# Minibinder design against a Roadblock/LAMTOR2 domain

A helical protein surface that mixes greasy side chains with charged and amide groups poses a chemical problem: a partner has to cover the former without leaving the latter short of hydrogen bonds. The target here was a Roadblock/LAMTOR2 domain-containing protein from Verrucomicrobiota, and the binder was a 66-residue helical miniprotein. Every structure and outcome below was computed, and nothing was measured.

Target sequence: MTGIGMLTAEDQMAIEQLLIDFLRKSEAQWSALVDKGGNLFAQYGDTGSLDLSILSALAAGSFAATHELAKRLGESEFSALYHEGQGMHILMSALHHECLLVTIFGEKTNIGLVRFYAQQVTTMLNGILQAVRDKEATMDPLLLDGDFLDDAIS

Starting binder: MSEKLKRDFYESLRGDGFSPEQILEEARKNVRETDEFYEERGLPAPDNKATEELIAFVEEIIREAQ

Here is the predicted structure of the unmutated complex.
Amino acid sequence: MTGIGMLTAEDQMAIEQLLIDFLRKSEAQWSALVDKGGNLFAQYGDTGSLDLSILSALAAGSFAATHELAKRLGESEFSALYHEGQGMHILMSALHHECLLVTIFGEKTNIGLVRFYAQQVTTMLNGILQAVRDKEATMDPLLLDGDFLDDAIS
Amino acid sequence: MSEKLKRDFYESLRGDGFSPEQILEEARKNVRETDEFYEERGLPAPDNKATEELIAFVEEIIREAQ
């Protein structure tokens, strides 16, 4: 049960352009929109030779584990998870609708700059995701069940 | 926005060698480009209050240094 239905080509372009702008300004290396199941919906940047589907699945799993930790501590959901490495760092930002913004960055930038731009991008992404969810809620069940079968002549 | 977040943003960029004026310009540029992008595509611009607070924070630092 994903939070996203099918994205239109227009939605896909808007999301990709947000990621492009985000990476340019933050100097992050890669960023992606991922759901909690690890499905990749959009991405931009350079992961080198890393497998994108494995990276997306591991990011989703890591965030789910920290959500369970927060629950056991009596906290609400954590809004972000930052993992600092020796040369590469990962910022995972919670989105509405069971989605995540995953950002990988290196030594060219810092968490302060990346976090600032990521906060703006997540706001814009949540707006797009809400519009997709609203469209799905008004269209699919009624149009497919009633009109299509009547036209098929019985 | 907390004062700690504004200071962390500013101090992080200063540590990387950004002048206060450069920090201010980058924040303003990001807001303008983002707003133009959404306006052109027919999407409502998001609330820029947090970025405007960062801009004001840096503006005050610049003003006090004069």
């Amino acid at each position: 049960m994903t939070g996203i239905g099918m994205l239109t080509a227009e939605d896909q372009m808007a999301i990709e352009q947000l990621l492009i702008d985000f990476l340019r300004k933050s100097e992050a290396q890669w960023s992606a929109l991922v759901d909690k199941g690890g499905n990749l919906f959009a991405q931009y940047g350079d992961t080198g030779s890393l497998d994108l589907s494995i990276l997306s699945a591991l990011a989703a799993g890591s965030f789910a584990a920290t959500h369970e930790l927060a629950k056991r501590l009596g906290e609400s959901e954590f809004s972000a998870l930052y993992h600092e490495g020796q040369g590469m760092h990962i910022l995972m930002s919670a989105l509405h609708h069971e989605c995540l913004l995953v950002t990988i960055f290196g030594e060219k930038t810092n968490i302060g700059l990346v976090r600032f731009y990521a906060q703006q991008v997540t706001t814009m992404l949540n707006g797009i995701l809400q519009a997709v969810r609203d469209k799905e809620a008004t269209m699919d069940p009624l149009l497919l069940d009633g009109d299509f079968l009547d036209d098929a002549i019985s | 926005m907390s004062e700690k977040l504004k200071r962390d943003f500013y101090e992080s960029l200063r540590g990387d060698g950004f002048s206060p004026e450069q920090i201010l310009e980058e924040a303003r540029k990001n807001v303008r480009e983002t707003d133009e992008f959404y306006e052109e595509r027919g999407l409502p611009a998001p609330d820029n209050k947090a970025t405007e607070e960062l801009i004001a924070f840096v503006e005050e630092i610049i003003r006090e240094a004069q």

Each variant was built on the best design so far, the incumbent, and compared with it. The starting binder had no reliably predicted pose on the target.

## The binder's helices and connecting loop

With Phe9→His + Ser12→Ala + Phe37→Ala + Arg41→His, the modelled complex seemed more loosely bound. The mutations removed hydrophobic rings from helices 1 and 2, but neither design docked convincingly, so contacts could not explain the loss.

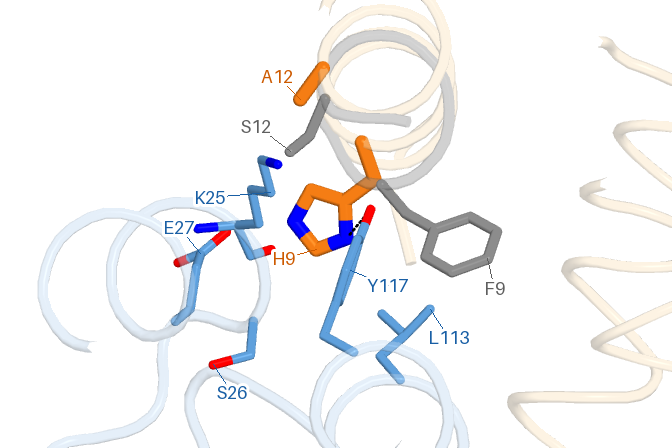
Phe9→His and Ser12→Ala in superposed designs near target Lys25, Leu113 and Tyr117, with old side chains gray, new ones orange and target residues blue. Throughout, dashed lines are the polar contacts of just the one model drawn; the text goes by what most predictions agree on, which may be fewer bonds.

The predicted outcome of Phe37→Trp for engagement of the target was essentially no change. A larger aromatic on helix 2 left the binder's placement uncertain.

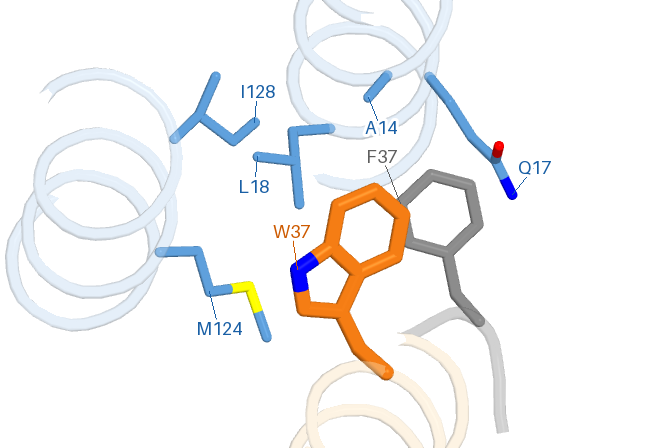
Phe37→Trp with target Leu18, Met124 and Ile128.

Leu13→Ile + Asp16→Glu + Phe37→Leu + Leu43→Glu came out behind the incumbent in the predictions. These mutations included a new charge in the loop after helix 2, but without a trustworthy pose none could be singled out.

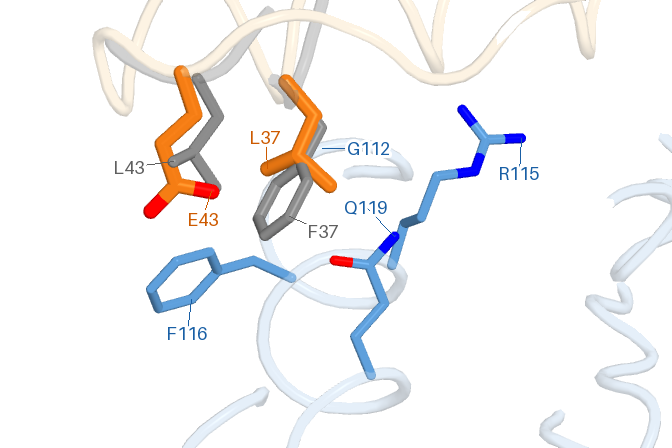
Phe37→Leu and Leu43→Glu in superposed designs, with target Arg115, Phe116 and Gln119.

The Leu5→Phe + Glu33→Ser + Phe37→Leu + Arg41→Ala variant showed reduced predicted binding. Helix 2 lost charges and a ring, and again there were no dependable contacts to interpret.

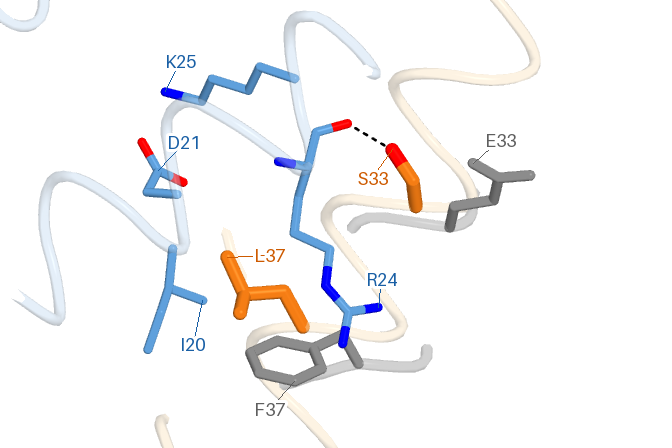
Phe37→Leu and Glu33→Ser in superposed designs, with target Asp21, Arg24 and Lys25.

For Ser12→Gln + Leu13→Glu + Asp16→Asn + Pro46→Gln, computed affinity stayed close to the incumbent's. Reworking the polar chemistry of helix 1 and the loop did not settle the pose.

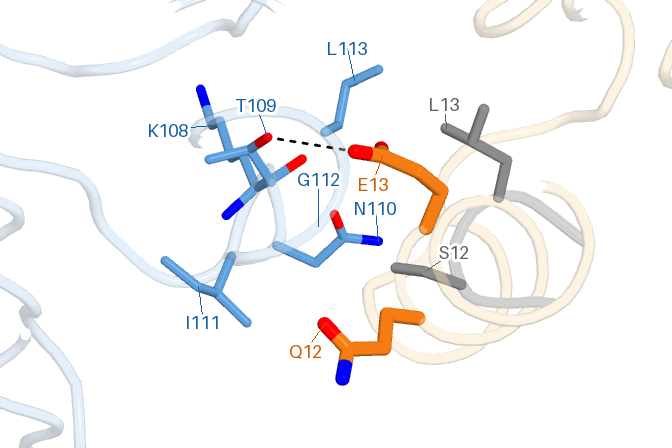
Ser12→Gln and Leu13→Glu with target Asn110, Gly112 and Leu113.

With Asp16→Asn alone, the modelled complex seemed about as tightly bound as before. Neutralizing this helix 1 carboxylate left the docking unresolved.

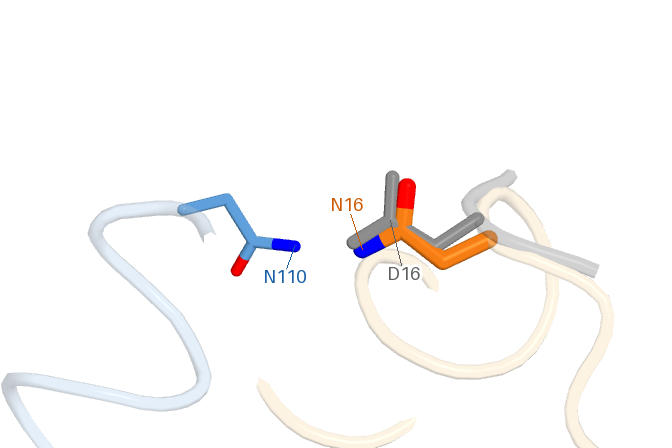
Asp16→Asn with target Asn110.

Leu5→Ala + Asn30→Gln + Glu33→Gly + Glu60→Arg made little difference to predicted engagement. Changes across all three helices yielded no defined interface, and the starting binder remained the incumbent.

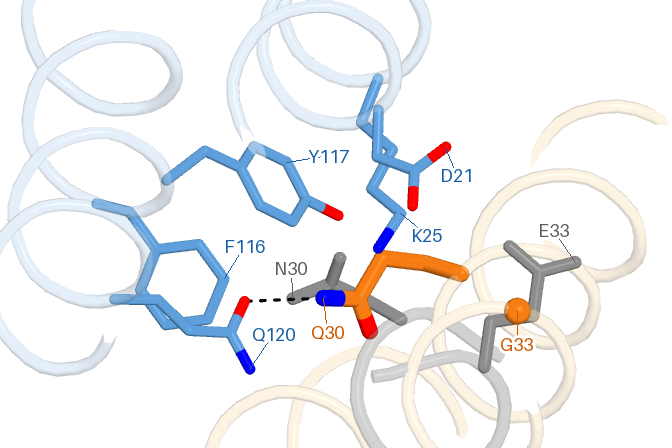
Asn30→Gln and Glu33→Gly with target Lys25, Phe116 and Gln120.

## Helix 2 and its neighbors

Val31→Ile + Tyr38→Asn + Leu43→Val + Thr51→Phe was predicted to come out far ahead of the incumbent. A well-defined pose appeared. On binder helix 3, Phe51 lay against target Phe116, Gln119 and Gln120, while Val43 in the loop rested on target Gly127, Gln130 and Ala131. On helix 2, Asn38 only grazed target Thr123, Met124 and Gly127, and Ile31 made no consistent target contact.

The new ring plausibly covered surface that threonine could not, and smaller residues at 38 and 43 may have allowed a closer approach. No mutation was tested alone, and all four were carried forward.

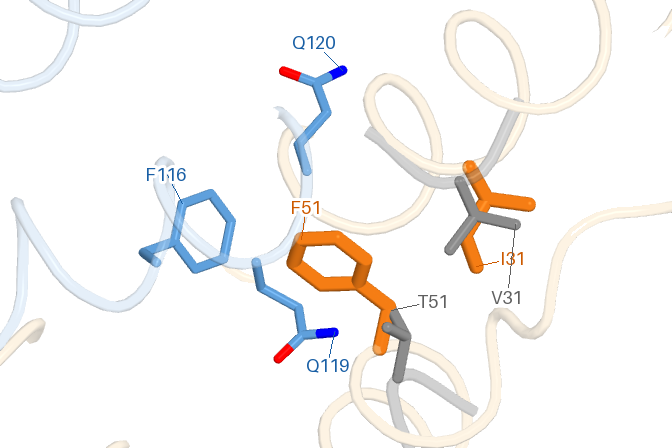
Thr51→Phe and Val31→Ile in superposed designs, with target Phe116, Gln119 and Gln120.

The Phe37→His variant showed greatly reduced predicted binding and was dropped. Binder Phe37 had sat on a hydrophobic patch formed by target Leu18, Met124 and Ile128, and with histidine the pose became unreliable. Imidazole is aromatic but smaller and more polar, so it probably paid a desolvation cost that this patch could not repay.

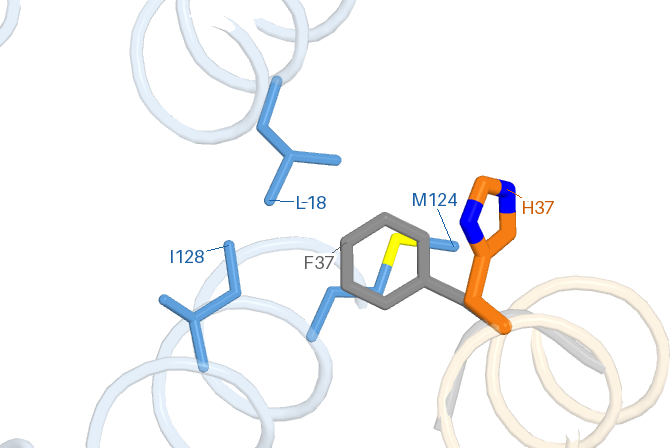
Phe37→His in superposed designs, with target Leu18, Met124 and Ile128.

For Glu33→Met + Asn38→Gln, computed affinity fell far below the incumbent's. Binder Glu33 had formed a salt bridge with target Lys25 and a hydrogen bond to target Gln120, roles poorly suited to methionine. The longer amide at 38 may also have crowded a spot that asparagine only brushed. The defined pose was lost, and either mutation could have been responsible.

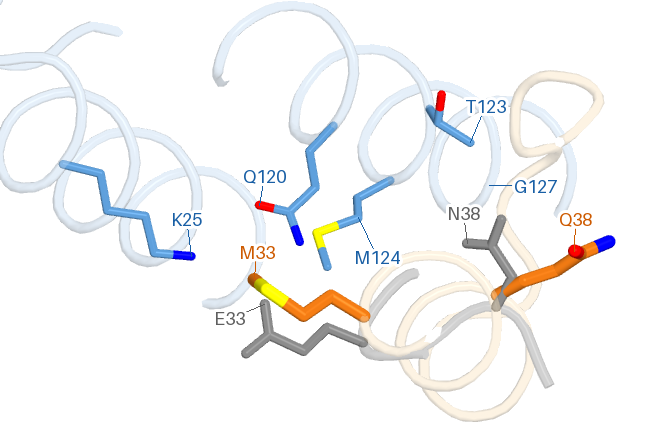
Glu33→Met and Asn38→Gln in superposed designs, with target Lys25, Gln120 and Met124.

With Asn30→Leu + Pro44→Ile, the modelled complex seemed much more loosely bound. Binder Asn30 had packed against target Gln120 and hydrogen-bonded to it, whereas leucine has no polar side-chain group. Pro44 had no lasting target contact but may have shaped the binder's loop. The variant had no credible pose, and the incumbent stood.

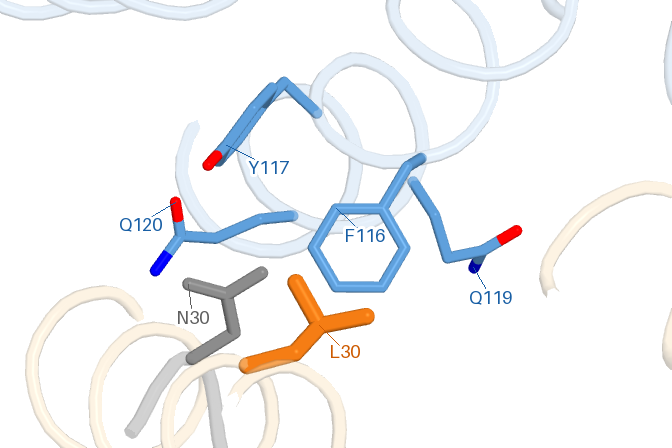
Asn30→Leu in superposed designs, with target Phe116, Tyr117 and Gln120.

## Along the target helix from Arg115 to Ile128

The predicted outcome of Phe9→Tyr + Thr34→Ile was an improvement. On binder helix 2, Thr34 had touched target Thr123 and Met124. Ile34 kept those contacts and reached target Gln120, and binder Asn30 gained packing on target Phe116. Isoleucine keeps threonine's branched shape while offering more nonpolar surface, which likely suited the neighboring methionine. On helix 1, Tyr9 retained target Arg115 but lost the contact Phe9 had made with target Phe116. Both mutations entered the incumbent.

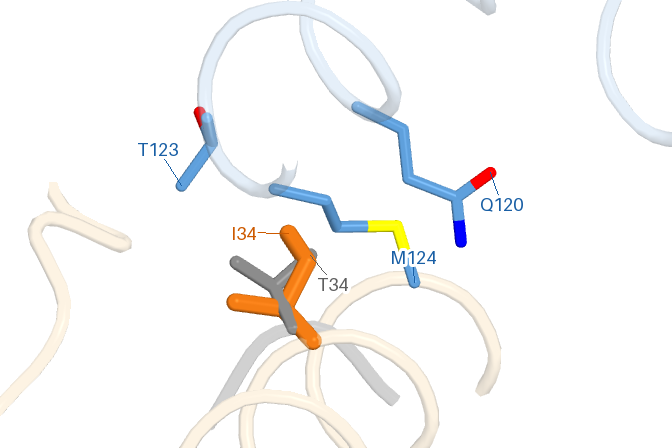
Thr34→Ile with target Gln120, Thr123 and Met124.

Phe37→Lys + Asn38→Asp came out far behind the incumbent in the predictions. Binder Phe37 had covered target Leu18, Met124 and Ile128, with Asn38 just skimming Met124. The variant no longer docked reliably, probably because charges beside this nonpolar patch were costly to bury.

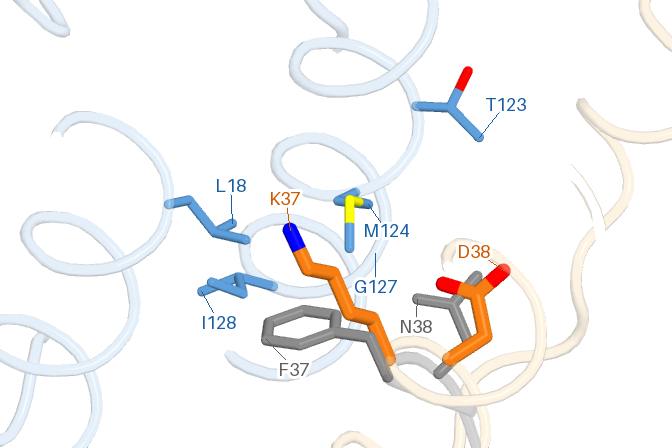
Phe37→Lys and Asn38→Asp in superposed designs, with target Leu18, Met124 and Ile128.

The Asn30→Gln + Ile62→Val variant showed sharply reduced predicted binding, although it kept a defined pose. Binder Gln30 still packed on target Phe116 and Gln120 and added Tyr117, but the hydrogen bonds to Gln120 disappeared. The extra methylene may have displaced the amide. Position 62 on helix 3 had no steady target contact in either form, though an effect on the binder's fold could not be excluded.

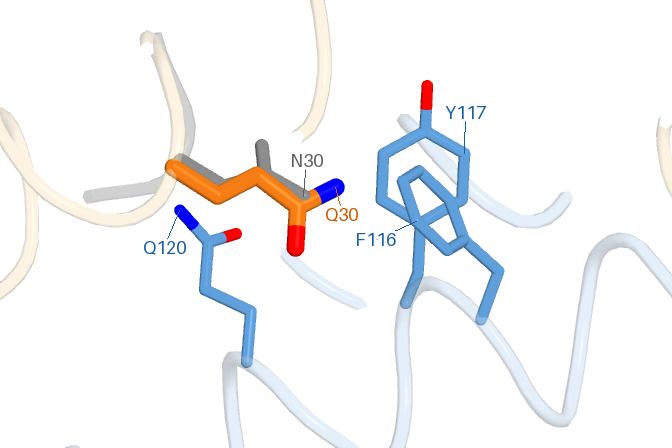
Asn30→Gln with target Phe116, Tyr117 and Gln120.

For Ile34→His + Phe37→Met, computed affinity declined steeply. Binder Ile34 and Phe37 had flanked target Met124, and replacing them left the pose uncertain. A polar ring and a flexible chain presumably covered this surface less well, but their effects were not separated. The incumbent was retained.

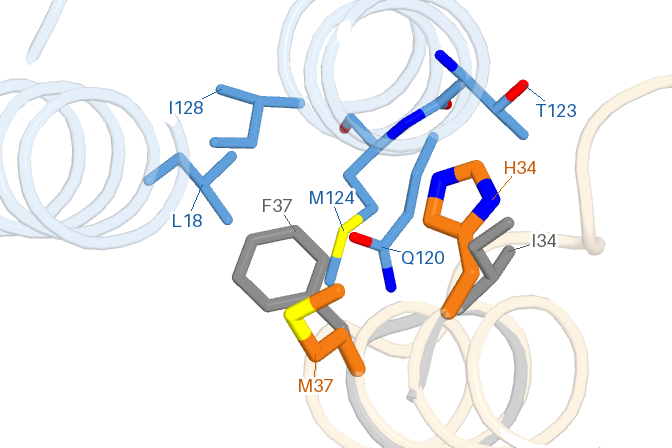
Ile34→His and Phe37→Met in superposed designs, with target Leu18, Thr123, Met124 and Ile128.

With Tyr9→Phe, the modelled complex seemed more tightly bound. Binder Tyr9 had packed only on target Arg115, while Phe9 also reached Phe116 and Gln119, suggesting that the hydroxyl had hindered the ring's seating. The reversion was kept. It also showed that the earlier predicted gain had come from Thr34→Ile, despite the accompanying tyrosine.

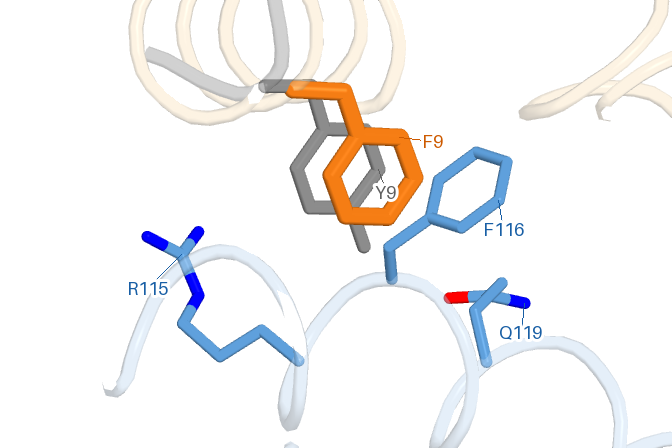
Tyr9→Phe with target Arg115, Phe116 and Gln119.

## The interface as a whole

The best design carried Val31→Ile + Thr34→Ile + Tyr38→Asn + Leu43→Val + Thr51→Phe. It had a confidently modelled interface and was predicted to bind far better than the starting binder.

Final binder: MSEKLKRDFYESLRGDGFSPEQILEEARKNIREIDEFNEERGVPAPDNKAFEELIAFVEEIIREAQ

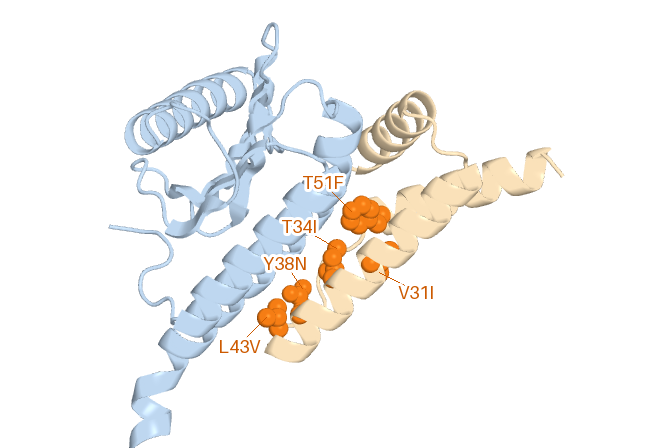
The final complex, with the target pale blue, the binder pale orange and side chains that differ from the start as orange spheres.

The predictions favored nonpolar cover for two target patches. Around target Phe116, this came from binder Phe9, Leu13, Phe51 and Leu54, with phenylalanine preferred to tyrosine at 9. Around target Met124, they favored isoleucine over threonine at binder position 34, and phenylalanine at 37, where it also reached target Leu18 and Ile128. The compact binder Val43 extended the cover to target Gly127 and Ala131.

Between the patches, the favored designs kept the short amide of binder Asn30 and the carboxylate of Glu33 hydrogen-bonded to target Gln120, with Glu33 also pairing with target Lys25. Modelled salt bridges from binder Asp8 to target Arg115 and from binder Arg41 to target Asp11 lined the rim, though neither was tested in isolation.

The clearest thing to avoid was a polar ring in place of binder Phe37. On the weaker evidence of combined mutations, the predictions also disfavored lysine or methionine at 37, histidine at 34, glutamine or aspartate at 38, and replacements at 30 or 33 that gave up the hydrogen bonds to target Gln120.